The target is a DUF1027 domain-containing protein from Mycoplasmatota.

Target sequence: MIIETQFGNFTLIDQTKDAFDIVKFQERYVPETFDKYDYIVGDVASDLLRIKGFFDNTKEKRNLKTIPDYINETCNFACGYFILKRIK

Starting antibody Fv, numbered sequentially along each chain: VH: EVQLVESGGGLVKPGGSLRLSCAASGFTFSNAQMNWVRQAPGKGLEWVGRIQSKADSYPTDYAAPVKGRFTISRDDSKNTLYLQMNSLKSEDTAVYYCTTFAFSPSSSRSSYYWGQGTLVTVSS VL: QSVLTQPPSVSGAPGQRVTISCTGSSSNIGGANLVYWYQQLPGTAPKLIIYGNNGRPSGVPDRFSASKSGPSASLAITGLQAEDEADYYCQSLDLSLDGIRVFGTGTKVTVL

Co-folded model of the target and the binder:
């Protein structure tokens, strides 16, 4: 599914518990923080969204290979999450 | 609708001080990273500084020509951004804009928003 | 301080095409994913006309277009009209400066 925004387009790769909300995502997006990332991972608990950026380049500390561990560490059984990949 | 309204500009002598305000409405101010950008008469846009959101505990960054003289602050309870300018110089003469990237609930769109600007003139 | 380089001016007759280059480096345009463009009419605040490298906000005519390649970006105006006479600025983040905004030097478009 393609997500269109004023800060780029994304493929919604995965989500659980209908976690992705375009309004909440747009509210949380800060270009100075997120324009550089290739992936954006969100987690939602108690209607509070947190997003985090990850690089495609595996030489960076936070990269696509670290997304599963991040989700396991931050998003427990009750938490919904989503993964967006930026479309170039 | 998103609005940013600067105020507090005026004529000031070199070495003087001035405080600018930017009143914000139509978006969630506490989530936003806020910026000051200036434009000298007939010149281009120059980034002055920023203050990050509450979630980051409000870090600030400044352009080299103003570092140590200018201070950015914000009051999220009043939806207001401030620029304190001290030790003003003639090269600080410019229109000062506040600007941010924000989601507008009324338009369902995000954009870079700008105020109308406030003129600061530093002249003896 | 980082700055993105633009030509000081470009001109064209009504109906013609003009392009505005914006040249940076790997630490800004080349490394940041997105470039933004602003139009500034005389006596007014800048207005966003291009987001996300090539997107147009609602109300911006399709004769405005943009592209990005490596450390450079370009804005094109086709079907040039008198109302397009303005100053134009590109913007990127600079990653060597902890993600602050950097602006182009500005280009004055003159309609002949």

Nothing here rests on measurement: every structure and every effect on binding is predicted.

Upon mutation of VL leucine 34 to proline and VL tyrosine 36 to arginine, the complex is predicted to form far less readily than with the starting design. In that design, these CDR-L1 residues converge on target Asp35: Leu34 packs against it and target Phe7, and Tyr36 hydrogen-bonds to it. The mutant has no reliable pose, so the two changes cannot be weighed separately.

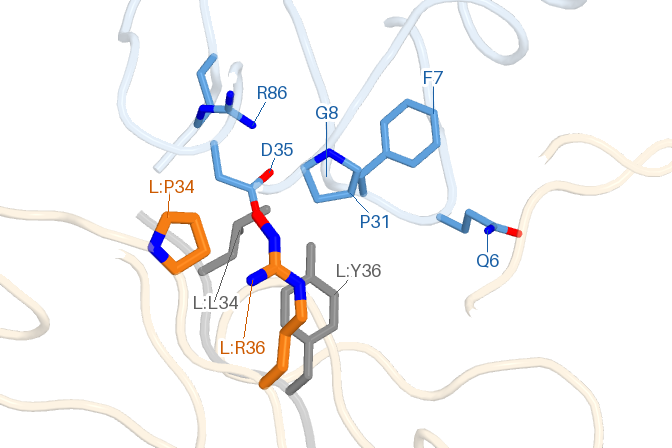
VL leucine 34 to proline and tyrosine 36 to arginine near target Phe7 and Asp35, with old side chains gray, new ones orange and target residues blue. Dashes in these pictures mark polar contacts in a single prediction; the text follows the consensus of the predictions, so the two can differ.

Carrying VH phenylalanine 103 to valine, VL asparagine 33 to aspartate and VL leucine 34 to valine, the binder is severely impaired in predicted binding. VH Phe103, in CDR-H3, normally lies against target Val23, Gln26 and Glu27, while VL Asn33 hydrogen-bonds to the backbone of target Asp35 and Tyr37. No dependable structure emerges. Smaller hydrophobic groups and the loss of the amide's hydrogen-bond donor may both contribute.

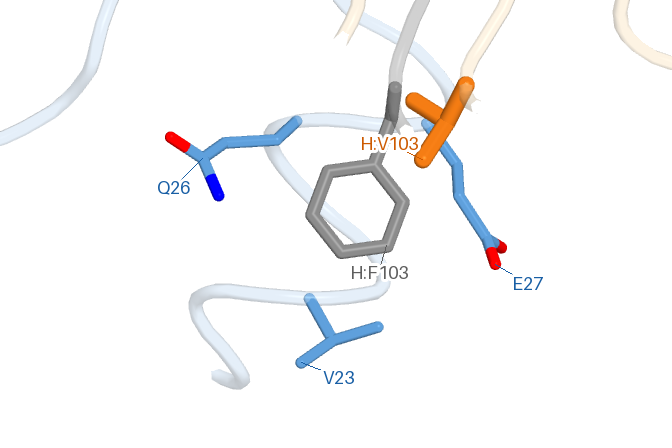
VH phenylalanine 103 to valine, beside target Val23, Gln26 and Glu27.

With VH phenylalanine 103 to proline, VL leucine 93 to alanine and VL glycine 99 to tyrosine, modelled binding is greatly impaired. The VH ring is again removed, and CDR-L3 changes beside target Glu32, which VL Leu93 packs against and VL Gly99 only grazes. The pose is too uncertain to show which change matters.

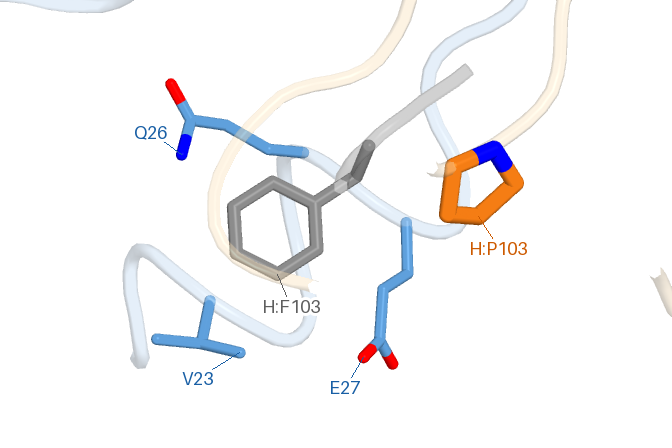
VH phenylalanine 103 to proline, with target Val23, Gln26 and Glu27.

The binder is next altered by VH glutamine 33 to tyrosine, and its predicted grip on the target tightens. Like the glutamine, this CDR-H1 tyrosine packs against target Val30 and Glu32, and it adds a hydrogen bond to target Thr33. VH Asn35 gains a hydrogen bond to target Glu32, while VL Arg101 stops packing on that residue but keeps its salt bridge. A broad, rigid ring probably covers this patch better than a flexible amide. This mutant becomes the current lead.

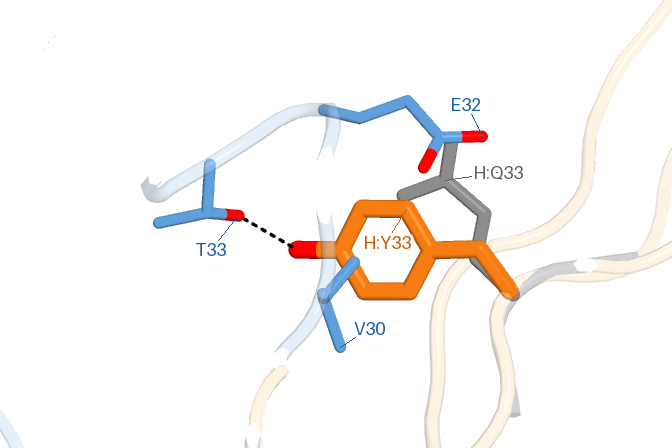
VH glutamine 33 to tyrosine, with target Val30, Glu32 and Thr33.

Upon mutation of VH asparagine 31 to glutamate, the complex is expected to form much less readily. In the current lead, this CDR-H1 asparagine only brushes target Glu27, Arg28 and Val30. The glutamate makes no lasting contact, and VH Ser110 loses its packing on target Phe7. These small changes do not explain so large a decline.

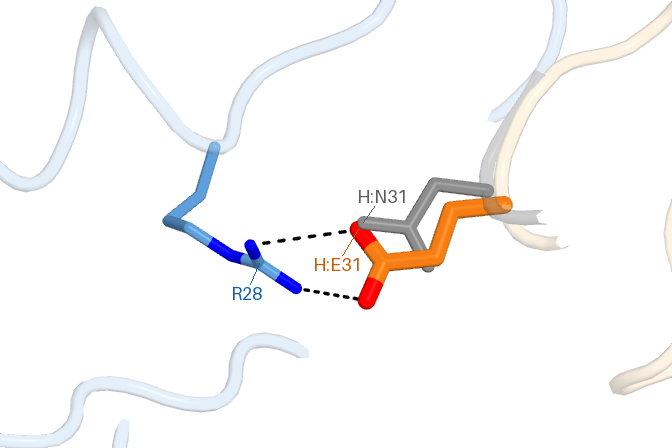
VH asparagine 31 to glutamate near target Arg28, with the old binder superposed on the new pose.

Carrying VH asparagine 31 to tryptophan, VH phenylalanine 103 to glutamate and VL tyrosine 51 to leucine, the binder falls far below the current lead in computed binding. VH Trp31 finds no stable partner, and VL Leu51, in the framework, keeps the tyrosine's packing on target Gln6. VH Glu103 trades the ring's packing for a negative charge close to target Glu27. Lost packing, compounded by repulsion, is a plausible cause, though it is not tested alone.

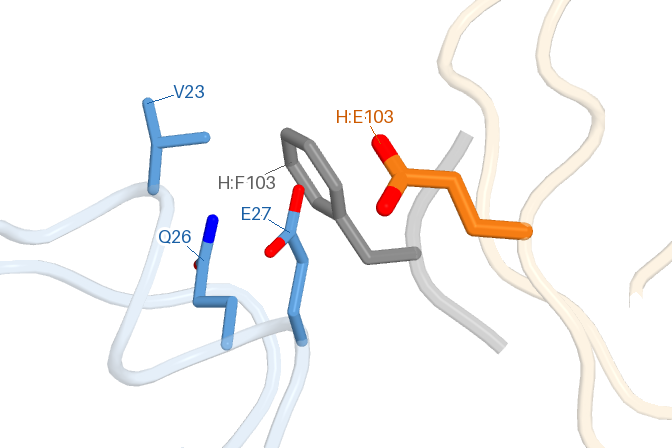
VH phenylalanine 103 to glutamate, beside target Val23, Gln26 and Glu27.

With VH phenylalanine 101 to valine, VL asparagine 33 to aspartate and VL arginine 101 to lysine, predicted binding is sharply impaired. The mutations affect a CDR-H3 ring resting on target Phe7 and Pro31, the VL amide that binds the target backbone, and the salt bridge to target Glu32. Lysine keeps the charge, but aspartate cannot donate side-chain hydrogen bonds and would lie near the acidic target Asp35. Without a trustworthy pose, the cause remains open.

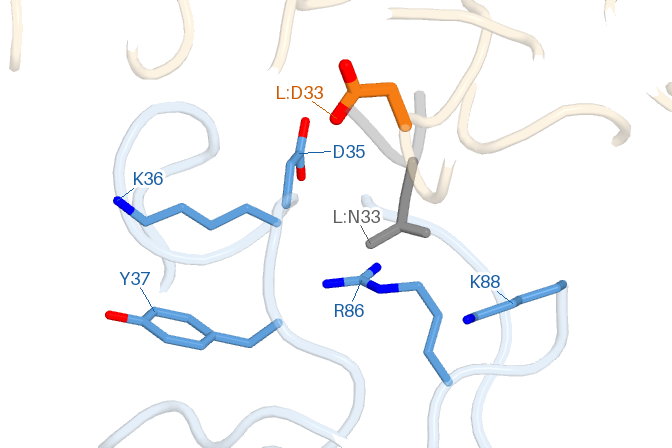
VL asparagine 33 to aspartate, with target Asp35, Lys36, Tyr37 and Arg86.

The binder is altered by VH phenylalanine 103 to proline, VH serine 110 to asparagine and VL asparagine 33 to tyrosine, and its modelled grip loosens greatly. VL Tyr33 spreads over target Lys36, Tyr37, Asp38, Arg86 and Lys88 and hydrogen-bonds to Asp38, but lacks the asparagine's side-chain bonds to the target backbone. VH Asn110 gains a bond to the backbone of target Gln26 and leaves target Phe7. VH Pro103 holds no steady contact. The added contacts apparently cannot replace those given up.

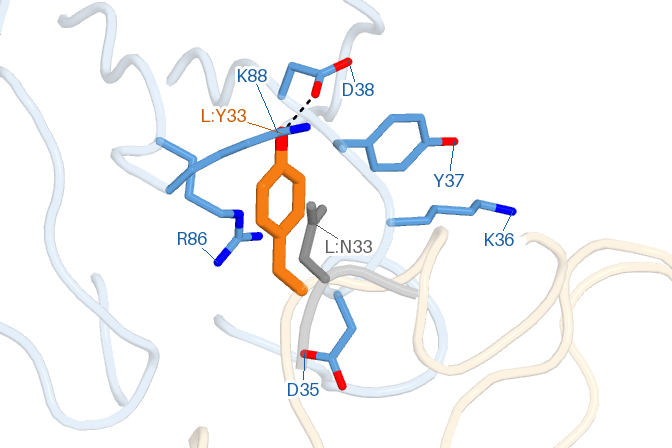
VL asparagine 33 to tyrosine, with target Asp35 to Asp38, Arg86 and Lys88.

Upon mutation of VH arginine 109 to lysine, VL glycine 31 to serine and VL leucine 95 to phenylalanine, the complex is predicted to form more readily. VL Phe95, in CDR-L3, extends the leucine's packing on target Lys36 to Asp35. VL Ser31 just reaches target Lys36, and VH Lys109 packs on target Gln6 as the arginine did. In CDR-H3, the backbones of VH Ser108 and Ser110 now bond to target Gln26, and VH Phe101 gains target Tyr29. Hydrogen bonds from VH Tyr33 to target Thr33, VH Asn35 to target Glu32 and VH Ser110 to target Gln6 are lost. No mutation can be credited alone, and all three pass into the current lead.

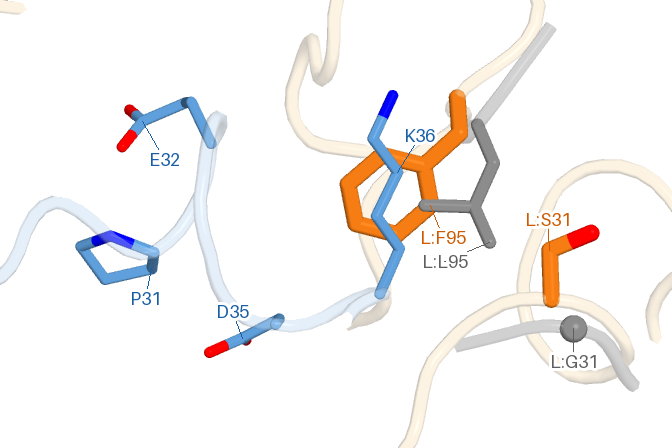
VL leucine 95 to phenylalanine and glycine 31 to serine, with target Pro31, Glu32, Asp35 and Lys36.

Carrying VH tyrosine 33 to arginine and VL tyrosine 36 to leucine, the binder is strongly impaired in expected binding and has no reliable pose. Arginine might seem suited to target Glu32, but it replaces the ring lying on that residue and Val30. Leucine cannot form the tyrosine's hydrogen bond to target Asp35. Either loss could be responsible.

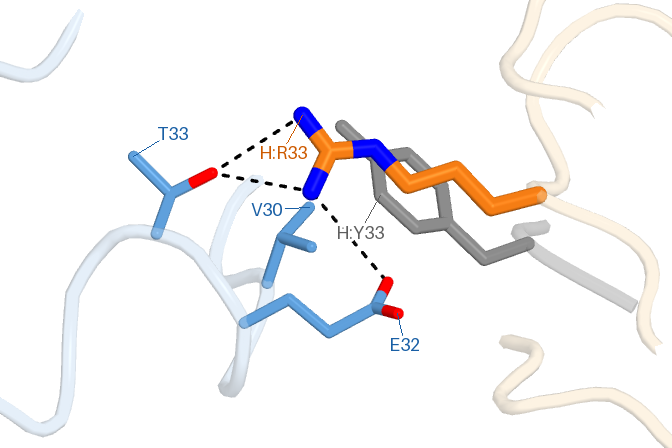
VH tyrosine 33 to arginine, beside target Val30, Glu32 and Thr33.

With VH phenylalanine 101 to serine, VH phenylalanine 103 to glutamine and VL proline 57 to asparagine, computed binding is heavily impaired. VH Ser101 still meets target Phe7 and Pro31 but loses Tyr29, and VH Gln103 retains only target Gln26. VL position 57, in CDR-L2, skims target Gln6 before and after. Replacing two large nonpolar rings with polar groups probably leaves too little surface buried.

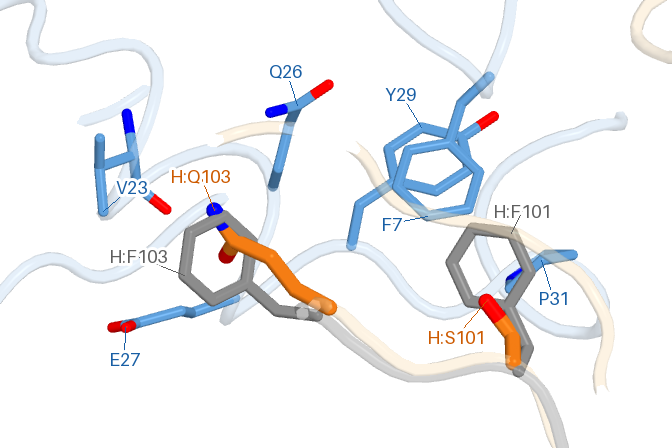
VH phenylalanine 101 to serine and phenylalanine 103 to glutamine, with target Phe7, Val23, Gln26, Glu27, Tyr29 and Pro31.

The binder is altered by VH serine 111 to leucine, VL serine 31 to tyrosine and VL tyrosine 51 to glutamine, and its predicted grip becomes much looser. VH Leu111 loses the serine's hydrogen bond to target Gln6, VL Gln51 gives up most of the ring's contact with target Thr5 and Gln6, and VH Lys109 also leaves Gln6. VL Tyr31 packs on target Lys36 and bonds to its backbone, but this seems not to offset the losses around the Gln6 loop.

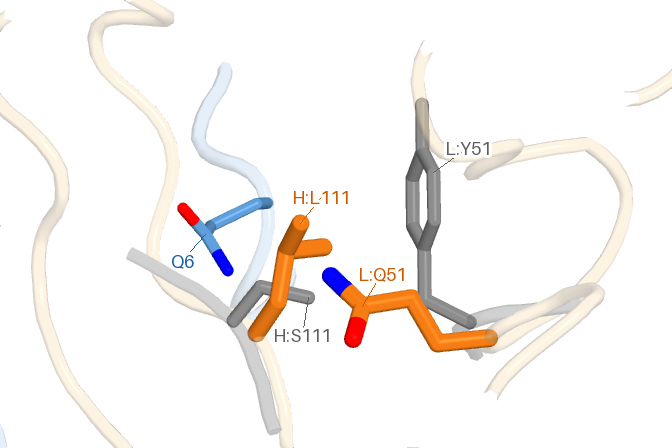
VL tyrosine 51 to glutamine and VH serine 111 to leucine around target Gln6, with the old binder superposed on the new pose.

Upon mutation of VH tyrosine 33 to phenylalanine, the complex is expected to form about as readily as before. Both rings pack on target Val30 and Glu32, which suggests that the ring matters more than the hydroxyl. VH Asn35 regains its bond to target Glu32, and VH Phe101 loses target Tyr29. The current lead keeps tyrosine.

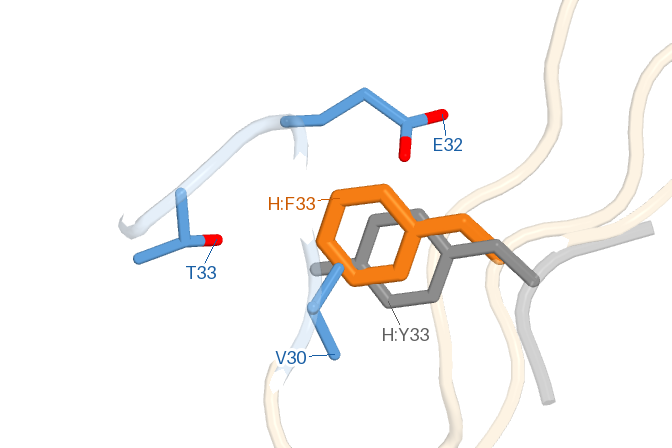
VH tyrosine 33 to phenylalanine, with target Val30, Glu32 and Thr33.

Carrying VH asparagine 35 to histidine and VL leucine 93 to isoleucine, the binder is essentially unchanged in predicted binding. VH His35 turns a glancing contact with target Glu32 into a hydrogen bond, although VH Tyr33 stops packing there. VL Ile93 keeps target Glu32 but loses the leucine's contacts with Pro31 and Asp35. Gains and losses may cancel, and neither mutation is retained.

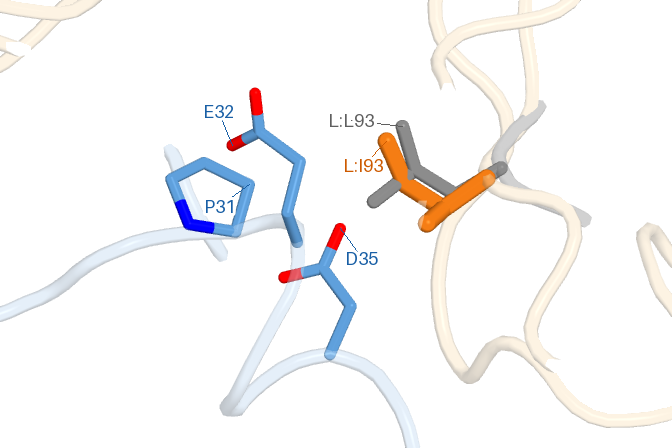
VL leucine 93 to isoleucine, with target Pro31, Glu32 and Asp35.

With VH phenylalanine 101 to tyrosine, modelled binding is preserved. The ring stays on target Phe7 and Pro31 but leaves Tyr29. Nearby, VH Ser110 exchanges its hydrogen bonds to target Gln26 for one to Gln6, and VH Ser111 releases Gln6. The site appears to accept either aromatic residue, and the current lead stands.

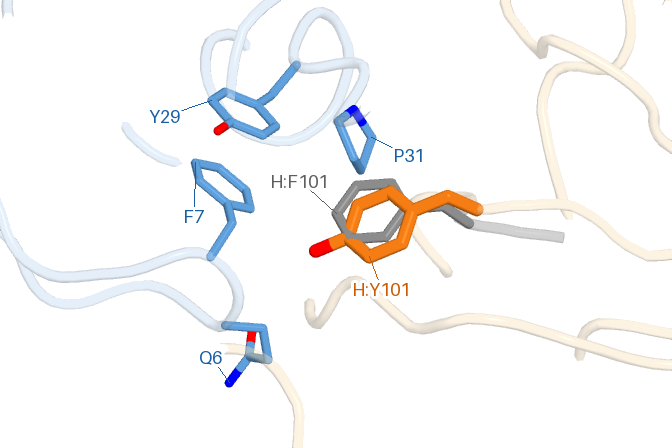
VH phenylalanine 101 to tyrosine, with target Gln6, Phe7, Tyr29 and Pro31.

The binder is altered by VH lysine 109 to serine and VL asparagine 33 to valine, and its predicted grip loosens. VH Ser109 still packs on target Gln6, though CDR-H3 loses hydrogen bonds to target Gln26. VL Asn33 bonds to the backbone of target Asp35, Lys36 and Tyr37 and to Lys88, and packs on Arg86, whereas valine makes only faint contact with Asp35 and Lys36. Losing this polar network is the likelier cause, although it is not isolated.

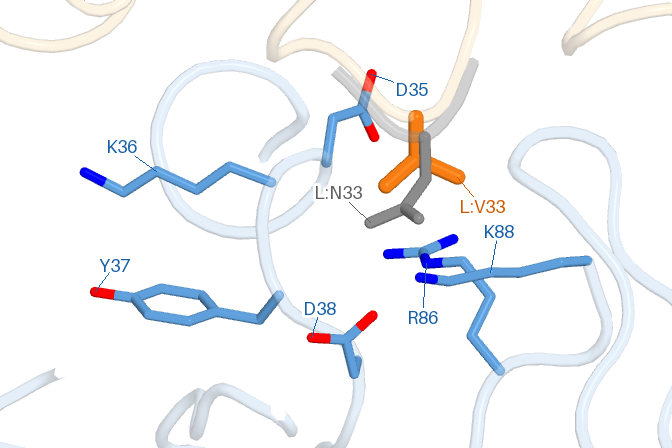
VL asparagine 33 to valine, with target Asp35 to Asp38, Arg86 and Lys88.

Upon mutation of VH alanine 32 to valine and VL leucine 34 to isoleucine, the complex is predicted to form more readily. VL Leu34 packs only on target Phe7 in the current lead, while isoleucine also reaches Asp35 and Arg86, suggesting a better fit for its shape. VH position 32 has no steady target contact with either side chain, but an indirect effect on CDR-H1 cannot be excluded. Both mutations are kept.

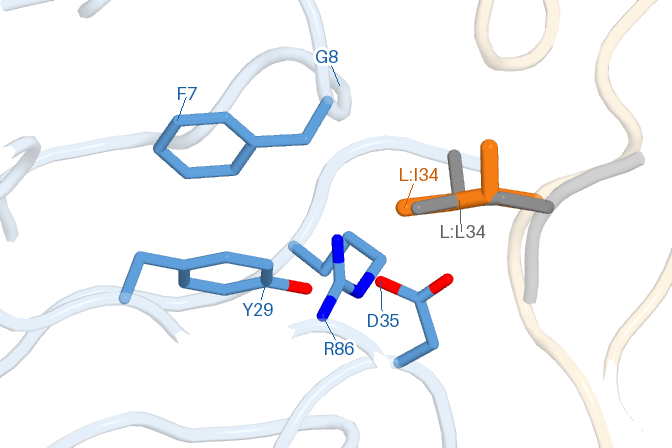
VL leucine 34 to isoleucine, with target Phe7, Gly8, Tyr29, Asp35 and Arg86.

This mutant is the best overall, with a confidently modelled interface and far better predicted binding than the starting design. It differs from that design by VH Val32, Tyr33 and Lys109 and VL Ser31, Ile34 and Phe95.

Final sequence: VH: EVQLVESGGGLVKPGGSLRLSCAASGFTFSNVYMNWVRQAPGKGLEWVGRIQSKADSYPTDYAAPVKGRFTISRDDSKNTLYLQMNSLKSEDTAVYYCTTFAFSPSSSKSSYYWGQGTLVTVSS VL: QSVLTQPPSVSGAPGQRVTISCTGSSSNIGSANIVYWYQQLPGTAPKLIIYGNNGRPSGVPDRFSASKSGPSASLAITGLQAEDEADYYCQSLDFSLDGIRVFGTGTKVTVL

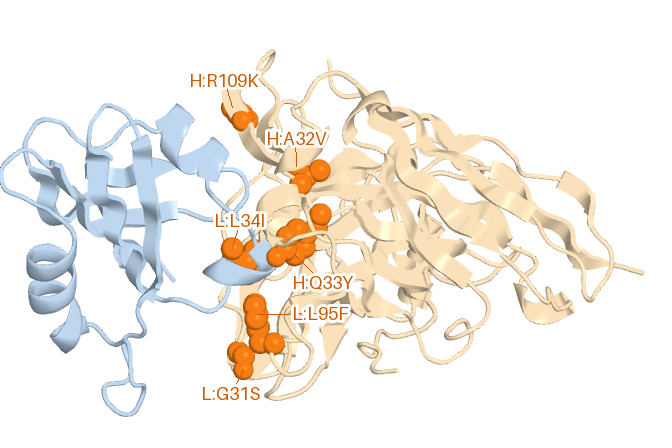
The whole final complex, with the target pale blue, the binder pale orange and side chains that differ from the start as orange spheres.

For this target, the predictions favor aromatic rings on three neighboring patches: tyrosine or phenylalanine at VH 33 against target Val30 and Glu32, either ring at VH 101 against target Phe7 and Pro31, and phenylalanine at VH 103 against target Val23, Gln26 and Glu27. Around target Asp35 and Lys36, they favor VL Asn33 for backbone hydrogen bonds, VL Tyr36 as a donor to Asp35, and hydrophobic packing from VL Ile34, Leu93 and Phe95. Target Gln6 and Gln26 suit the small polar serines of CDR-H3, with VL Tyr51 covering target Thr5 and Gln6.

The predictions disfavor small or charged replacements for the rings, any tested replacement of VL Asn33, and acidic side chains near target Glu27 or Asp35. Most of these warnings come from combined mutations, so they are less certain for any single position.